# Redesigning a two-helix face against PncC, one mutant at a time

The binder covered a surface of PncC, an amidohydrolase that acts on nicotinamide nucleotides. On the target's side, picture a helix offering R87, P88, L91, E95 and L98, a loop around G73 and P75, and a strand and loop running from S129 to T135. It is a mixed surface: greasy patches, two opposite charges, and exposed backbone.

The target, PncC from Alphaproteobacteria: MVETLVTDIPDDLQDRIRKVLNLACDQERTLATAESCTGGLVASLFTDVQGSSHAFERGYVVYTDQAKTDMLGVPSDLLDQEGAVSRPVALAMAEGALAASSAHAVFSVTGFAGPAGDAEEGLVHFACSVRGRGTVHREEHFGPIGRSGVRLACMRVAVEMFEEALK

The starting binder, a 65-residue minibinder: QPSYDASIRRRQSSERLAELIEFFRASKDPEDRRDYLFVLAVLYKNGEVDPDTRRQFLELYRANQ

A model of the two together, with the target as the first chain:
């Protein structure tokens, strides 16, 4: 069975995204994403806001290990040793996307949004790399709340990390 | 001629690497220092860096093994 429904985006989340984009726009800065388990949904949400969506520069969707290496420079031996869902891969994804773009801040996400064999469903690693500041990491254990639930939770983390990056 | 994305990545990796060296030197938090050192190694491996930045990274990396 294929999940074809996108969870309704809560009004409060949409308002927070609008505020983040307005703040980036006021600072003359742009944002970018490097997404795996969210499949581009974070970028889609940020590009859907009228007026300030040009503050979102680009999104990278790197669903495979090869794409993480080819597009973002994530070392293939790192992926072999740590797995794609890990702190060091999230950090490498964010820094790779920052180096490959003009964005002020890049949010990265890699995780298990649904069942994944022996892997921990709902384990997600995030990073946010910000020019002029260091890179921060966040690890969440959302549990088996379904692909749409995990992806919505990831969007909330993206907003939180961008809010902090623009302070 | 290198691709546009590849050239931008190399230049921006060198600039970011220099920036992270300064953050590593300024940080006292062991977890942040570990993350900075890791990201520095990744950026160094992936990018062309100026000789001075390369020297600073190698000195710093060797000192923190």

Nobody made or tested any of these binders; the structures and the effects on binding are all computed.

Two binder helices did the work. The first carried R16, E19 and F23; the second ran from E31 to N46. Each mutant was compared with the parent, the best design so far.

1. We began with R16L + D35L. In the parent, binder R16 formed a salt bridge with target E95, packed against L98, and hydrogen-bonded to T135 and to the backbone of V130 and R133. Binder D35 formed a salt bridge with R87 and packed on L91. The predicted change in binding was a decrease, so the parent stayed. The model gave no trustworthy placement for either leucine. Leucine cannot replace a charge, which probably mattered, but the pair doesn't say at which position.

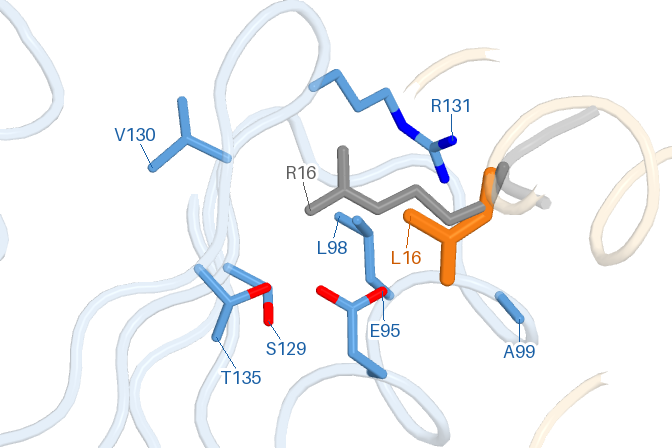
R16L modelled onto the parent's pose, with the old side chain in gray, the new one in orange and target residues, including E95, L98 and V130, in blue. Here and below, any dashes link polar atoms that lie close in one sampled model; some don't hold up in repeat predictions, and the text doesn't count them.

2. Next came R16A alone, removing that same set of contacts to E95, L98, T135 and the backbone of V130 and R133. The interface with the target was predicted to bind worse, and the parent stayed. A16 had no reliable pose to read. Alanine is small and uncharged, so the likely cost was the salt bridge and hydrogen bonds that R16 had supplied.

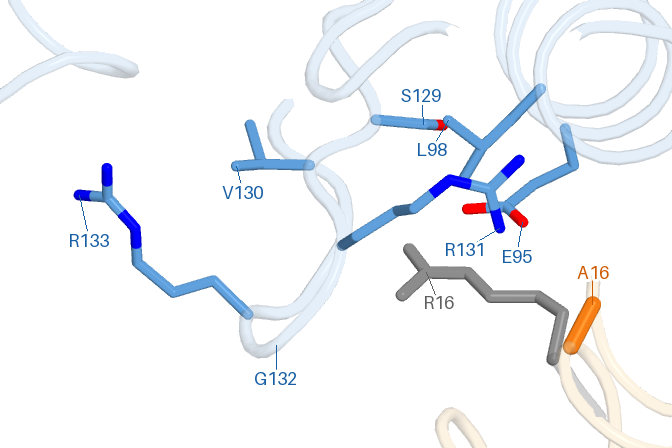
R16A modelled onto the parent's pose, near target residues E95, L98, V130 and R133.

3. Q12A sat one helical turn before R16. Q12 made only glancing contact with target A99, S101 and S102. Predicted affinity was similar to the parent's, and the mutation was not carried forward. A12 still grazed A99. With so little contact to begin with, there was probably little to lose.

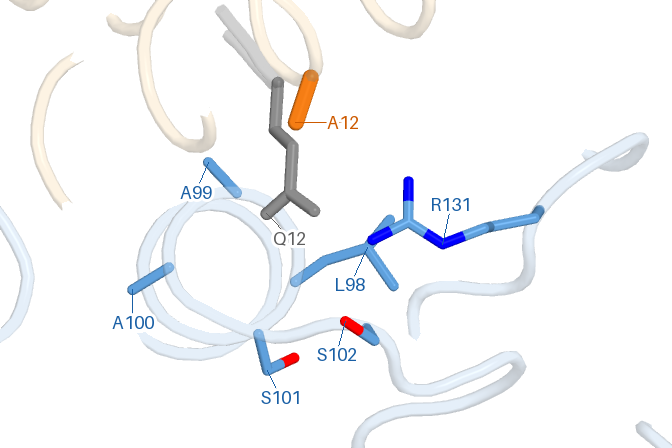
Q12A, beside target residues A99, S101 and S102.

4. L40A was in the second helix, where L40 had no lasting contact with the target. For binding, this mutation was predicted to be strongly beneficial, and it became the new parent. A40 touched nothing on the target either. Its neighbors shifted: Y36 and V39 now packed on T135, while R16 lost its hydrogen bond to T135. Those small changes don't explain so large a gain.

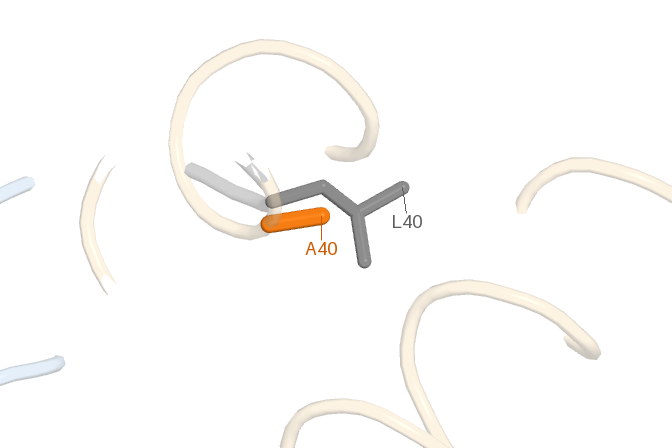
L40A, at a position with no target residue close enough to be drawn.

5. On that parent we tried R16Y + V42H. R16 still had its salt bridge to E95, its packing on L98 and its hydrogen bonds to the backbone of V130 and R133; V42 packed on P75. The model expected the target to find this mutant a much looser partner, so the parent stayed. Neither new side chain was placed with confidence. Tyrosine has no positive charge to offer E95, a plausible part of the loss, though the share owed to V42H is unknown.

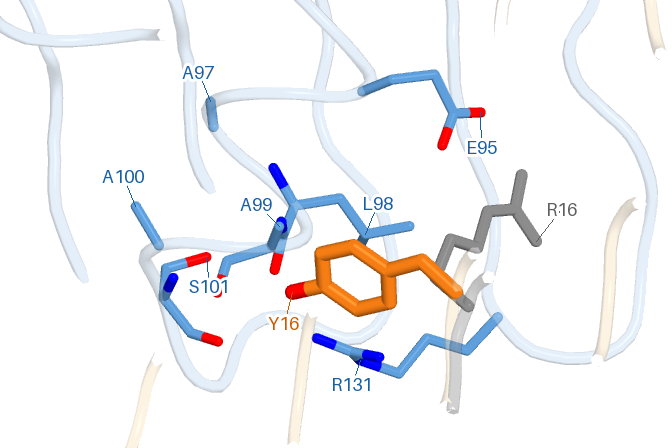
R16Y modelled onto the parent's pose, near target residues E95, L98 and A99.

6. E31Q + K45R fell at the two ends of the second helix's contact surface. E31 only brushed target R87, and K45 only brushed P75 and D77. Predicted binding moved upward relative to the parent, and both mutations were kept. Q31 now packed on R87, while R45 packed on P75 and formed a salt bridge with D77. The new contact between opposite charges is a reasonable explanation, but the two mutations were never separated.

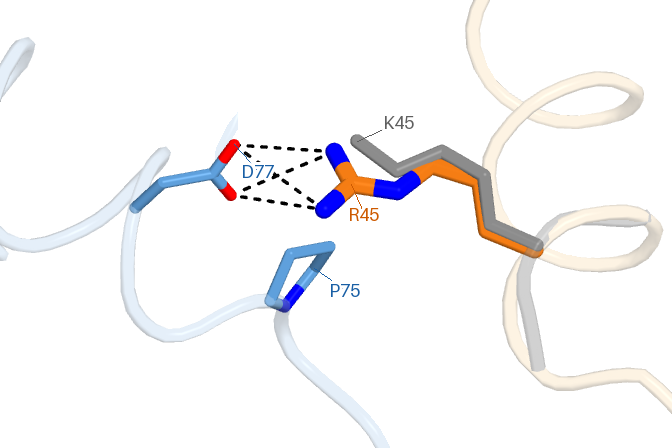
K45R, beside target residues P75 and D77.

7. L20A + D35G came next. L20 lightly touched target E95; D35 held its salt bridge with R87 and packed on L91. The predicted change in binding was a large decrease, and the parent stayed. Neither replacement had a dependable pose. Glycine has no side chain with which to answer R87, which probably hurt, but L20A may have contributed.

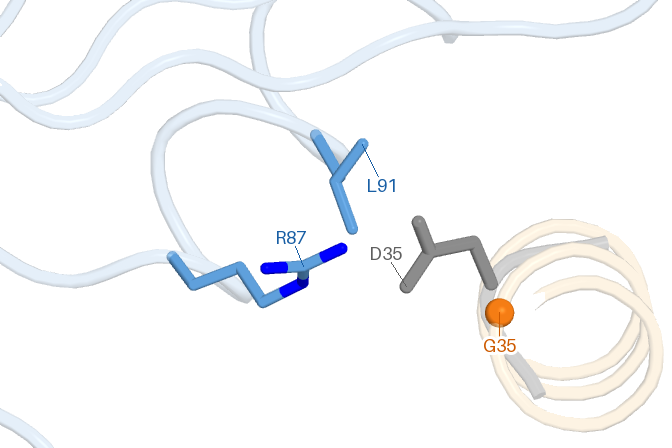
D35G modelled onto the parent's pose, facing target residues R87 and L91.

8. N46I was at the far end of the second helix, where N46 packed on target G73 and hydrogen-bonded to its backbone. The interface was predicted to bind far worse, and the parent stayed. I46 still packed on G73, but isoleucine's side chain cannot hydrogen-bond, so the lost polar contact is the likeliest reason. Elsewhere, Y36 and V39 came away from T135, and Q12 lost a hydrogen bond to the backbone of A99.

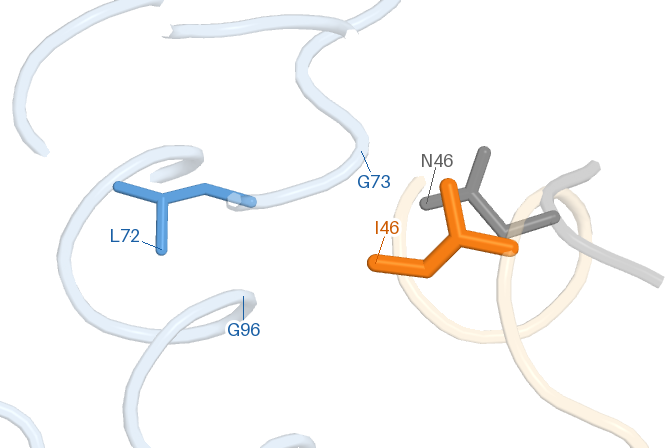
N46I, near target residues L72, G73 and G96.

9. Q12R + R16Y returned to the first helix. Q12 now hydrogen-bonded to the backbone of A99 and S101, and R16 kept its contacts with E95, L98 and the backbone of V130 and R133. Predicted affinity was far lower than the parent's, so nothing was carried forward. No clear pose emerged for either residue. Loss of the positive charge facing E95 again fits, although Q12R could also have done harm.

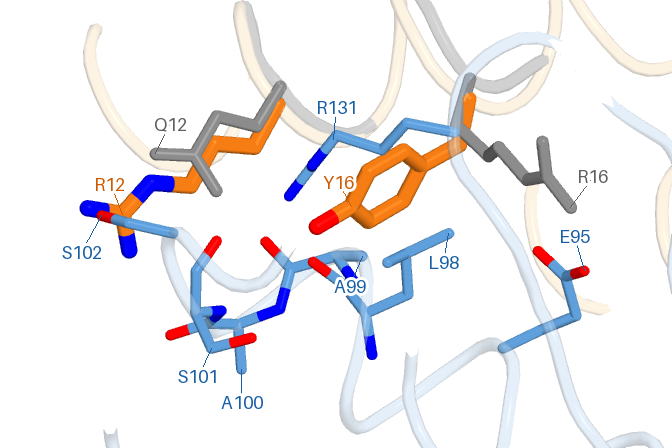
Q12R and R16Y modelled onto the parent's pose, near target residues E95, L98, A99 and S101.

10. D35T tested position 35 by itself. D35 formed the salt bridge with R87 and packed on L91. For binding, the mutation was predicted to be harmful, and the parent stayed. T35 still hydrogen-bonded to R87 and still packed on L91. What it lacked was negative charge, so the salt bridge itself seems to have been worth something. Q31 also lost its packing on R87.

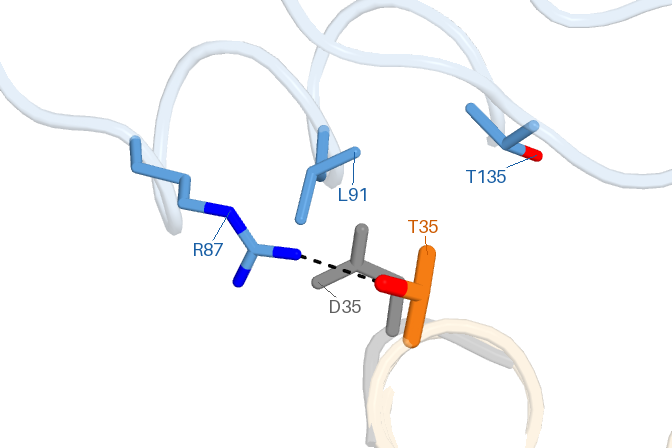
D35T, beside target residues R87, L91 and T135.

11. V39H + V42Y changed two valines in the middle of the second helix. V39 packed on target L91, E95 and T135, and V42 on P75. The target was predicted to find this mutant a much looser partner, and the parent stayed. Neither ring could be placed reliably. Both are larger than valine, so crowding is one possible cause, but the contacts cannot confirm it or divide the blame.

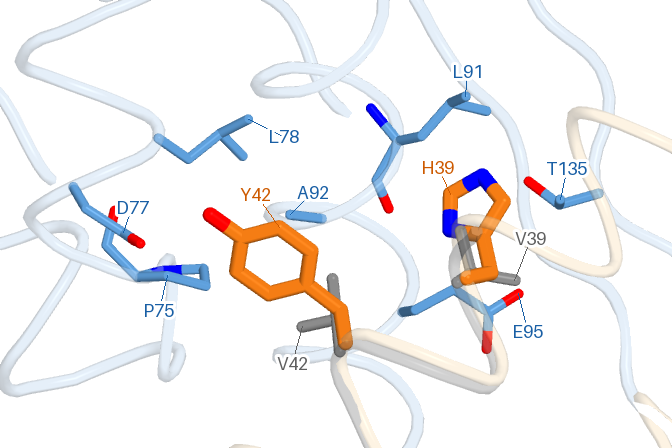
V39H and V42Y modelled onto the parent's pose, near target residues P75, L91, E95 and T135.

12. F38I + L43A also altered that helix. F38 packed on target L78, P88 and L91, while L43 barely reached E95 and A99. Predicted binding moved upward from the parent, and both mutations were kept. I38 packed only on P88, and A43 only grazed E95. Meanwhile V42 reached E95, E19 packed on G132, and N46 hydrogen-bonded to the backbone of L72. The smaller side chains may have let the helix settle differently, but the contacts don't prove it.

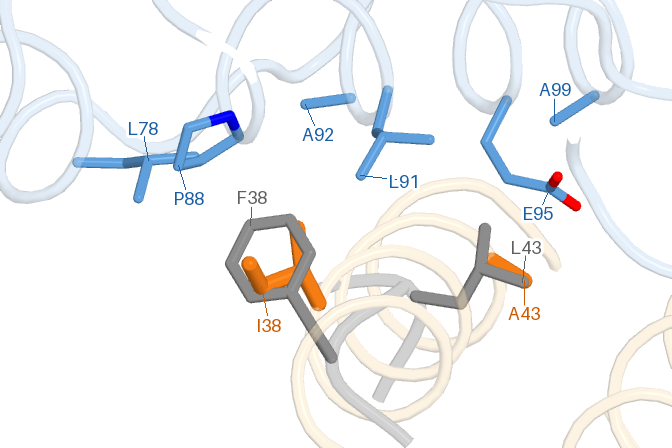
F38I and L43A, near target residues L78, P88, L91 and E95.

13. F23Q was in the first helix, where F23 packed on target G132, R133 and G134. The predicted change in binding was essentially none, and the parent was retained. Q23 only skimmed R133 and G134. R16 picked up contacts with G134, and Y36 a hydrogen bond to the backbone of T135, which may have made up for the lost aromatic packing.

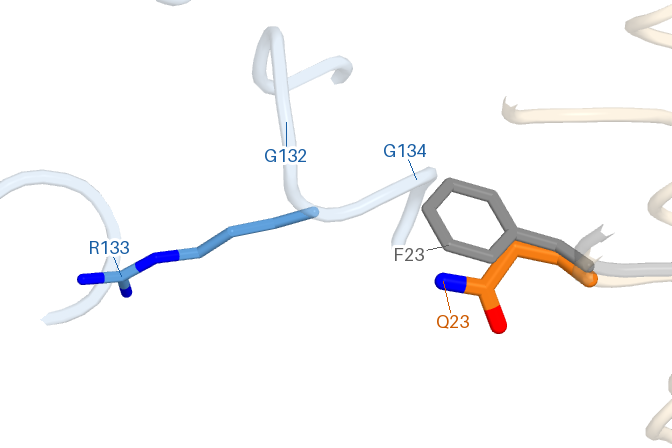
F23Q, beside target residues G132, R133 and G134.

14. L20Y + D35R paired two larger side chains. L20 lightly touched E95; D35 held its salt bridge with R87 and packed on L91. The interface was predicted to bind far worse, so the parent stayed. The binder took up a different pose: Y20 packed on and hydrogen-bonded to E95, while R35 packed on T69, G73 and P75. Arginine would have put like charge opposite R87, a likely reason for the old arrangement failing, though L20Y changed too.

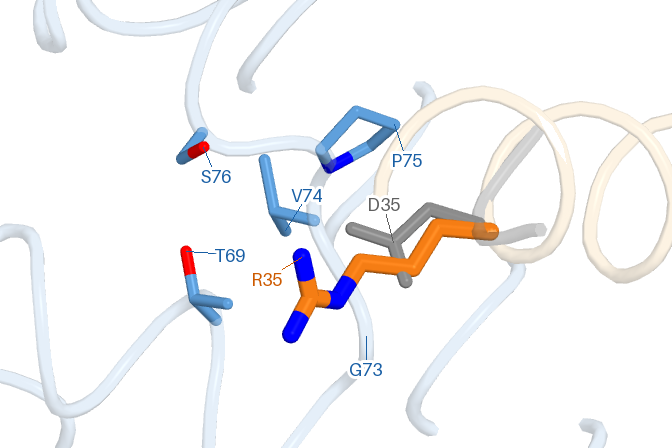
D35R in its new pose with the old binder laid over it, near target residues T69, G73 and P75.

15. R16M kept a long side chain but dropped the charge. R16 still had its salt bridge to E95, its packing on L98 and its hydrogen bonds to the backbone of V130 and R133. Predicted affinity was far lower than the parent's, and the parent stayed. M16 had no convincing pose. Length and grease were evidently not enough in the model; charge and hydrogen bonding are the likely missing pieces.

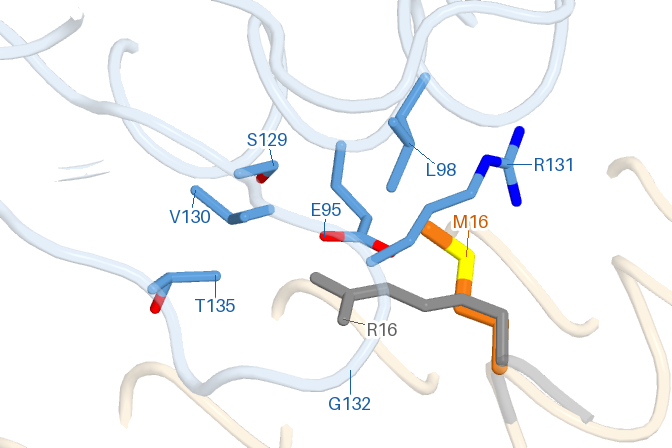
R16M modelled onto the parent's pose, near target residues E95, L98, V130 and T135.

16. Y36T trimmed an aromatic residue that packed on target G134. For binding, this mutation was predicted to be inconsequential, and Y36 stayed. T36 made no lasting contact with the target, so the packing on G134 was probably worth little.

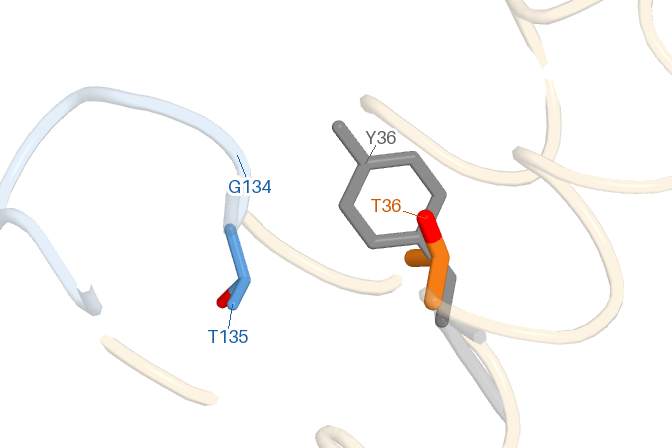
Y36T, beside target residues G134 and T135.

That left the parent from the F38I + L43A step as the best design overall. It carried L40A, E31Q, K45R, F38I and L43A, and was predicted to bind far better than the starting binder.

The final binder: QPSYDASIRRRQSSERLAELIEFFRASKDPQDRRDYLIVAAVAYRNGEVDPDTRRQFLELYRANQ

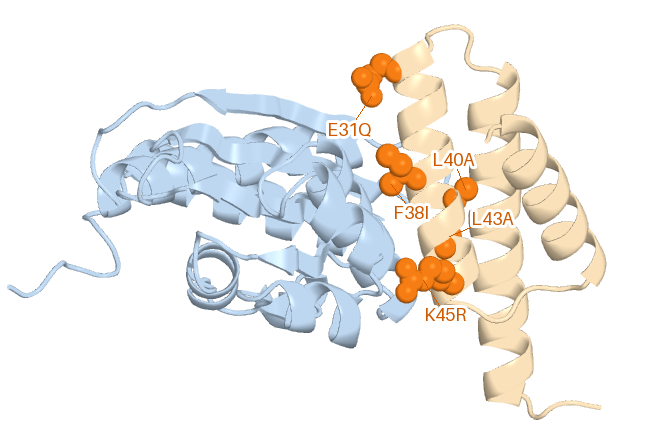
The whole final complex, with the target in pale blue, the binder in pale orange and the side chains that differ from the start as orange spheres.

So what does this target want from a binder? The predictions favor keeping arginine at 16, facing E95, L98 and the backbone of V130 and R133. Alanine and methionine each lost ground there alone, and leucine and tyrosine did so in pairs. They also favor a negative charge at 35, opposite R87. Threonine alone was worse despite keeping some contact, and the paired leucine, glycine and arginine mutants fell too.

At 46, they favor a side chain that can hydrogen-bond to the backbone of the G73 loop, rather than a purely greasy one. At 39 and 42, small greasy valines look safer than rings, although those positions were never tested separately.

Alanine at 40 was strongly favored, for reasons the contacts don't show. Q31 with R45, and I38 with A43, are best treated as pairs. Positions 12, 23 and 36 tolerated the single trims tried, so they look like poor places to seek large gains. Above all, avoid giving up the charges that answer E95 and R87.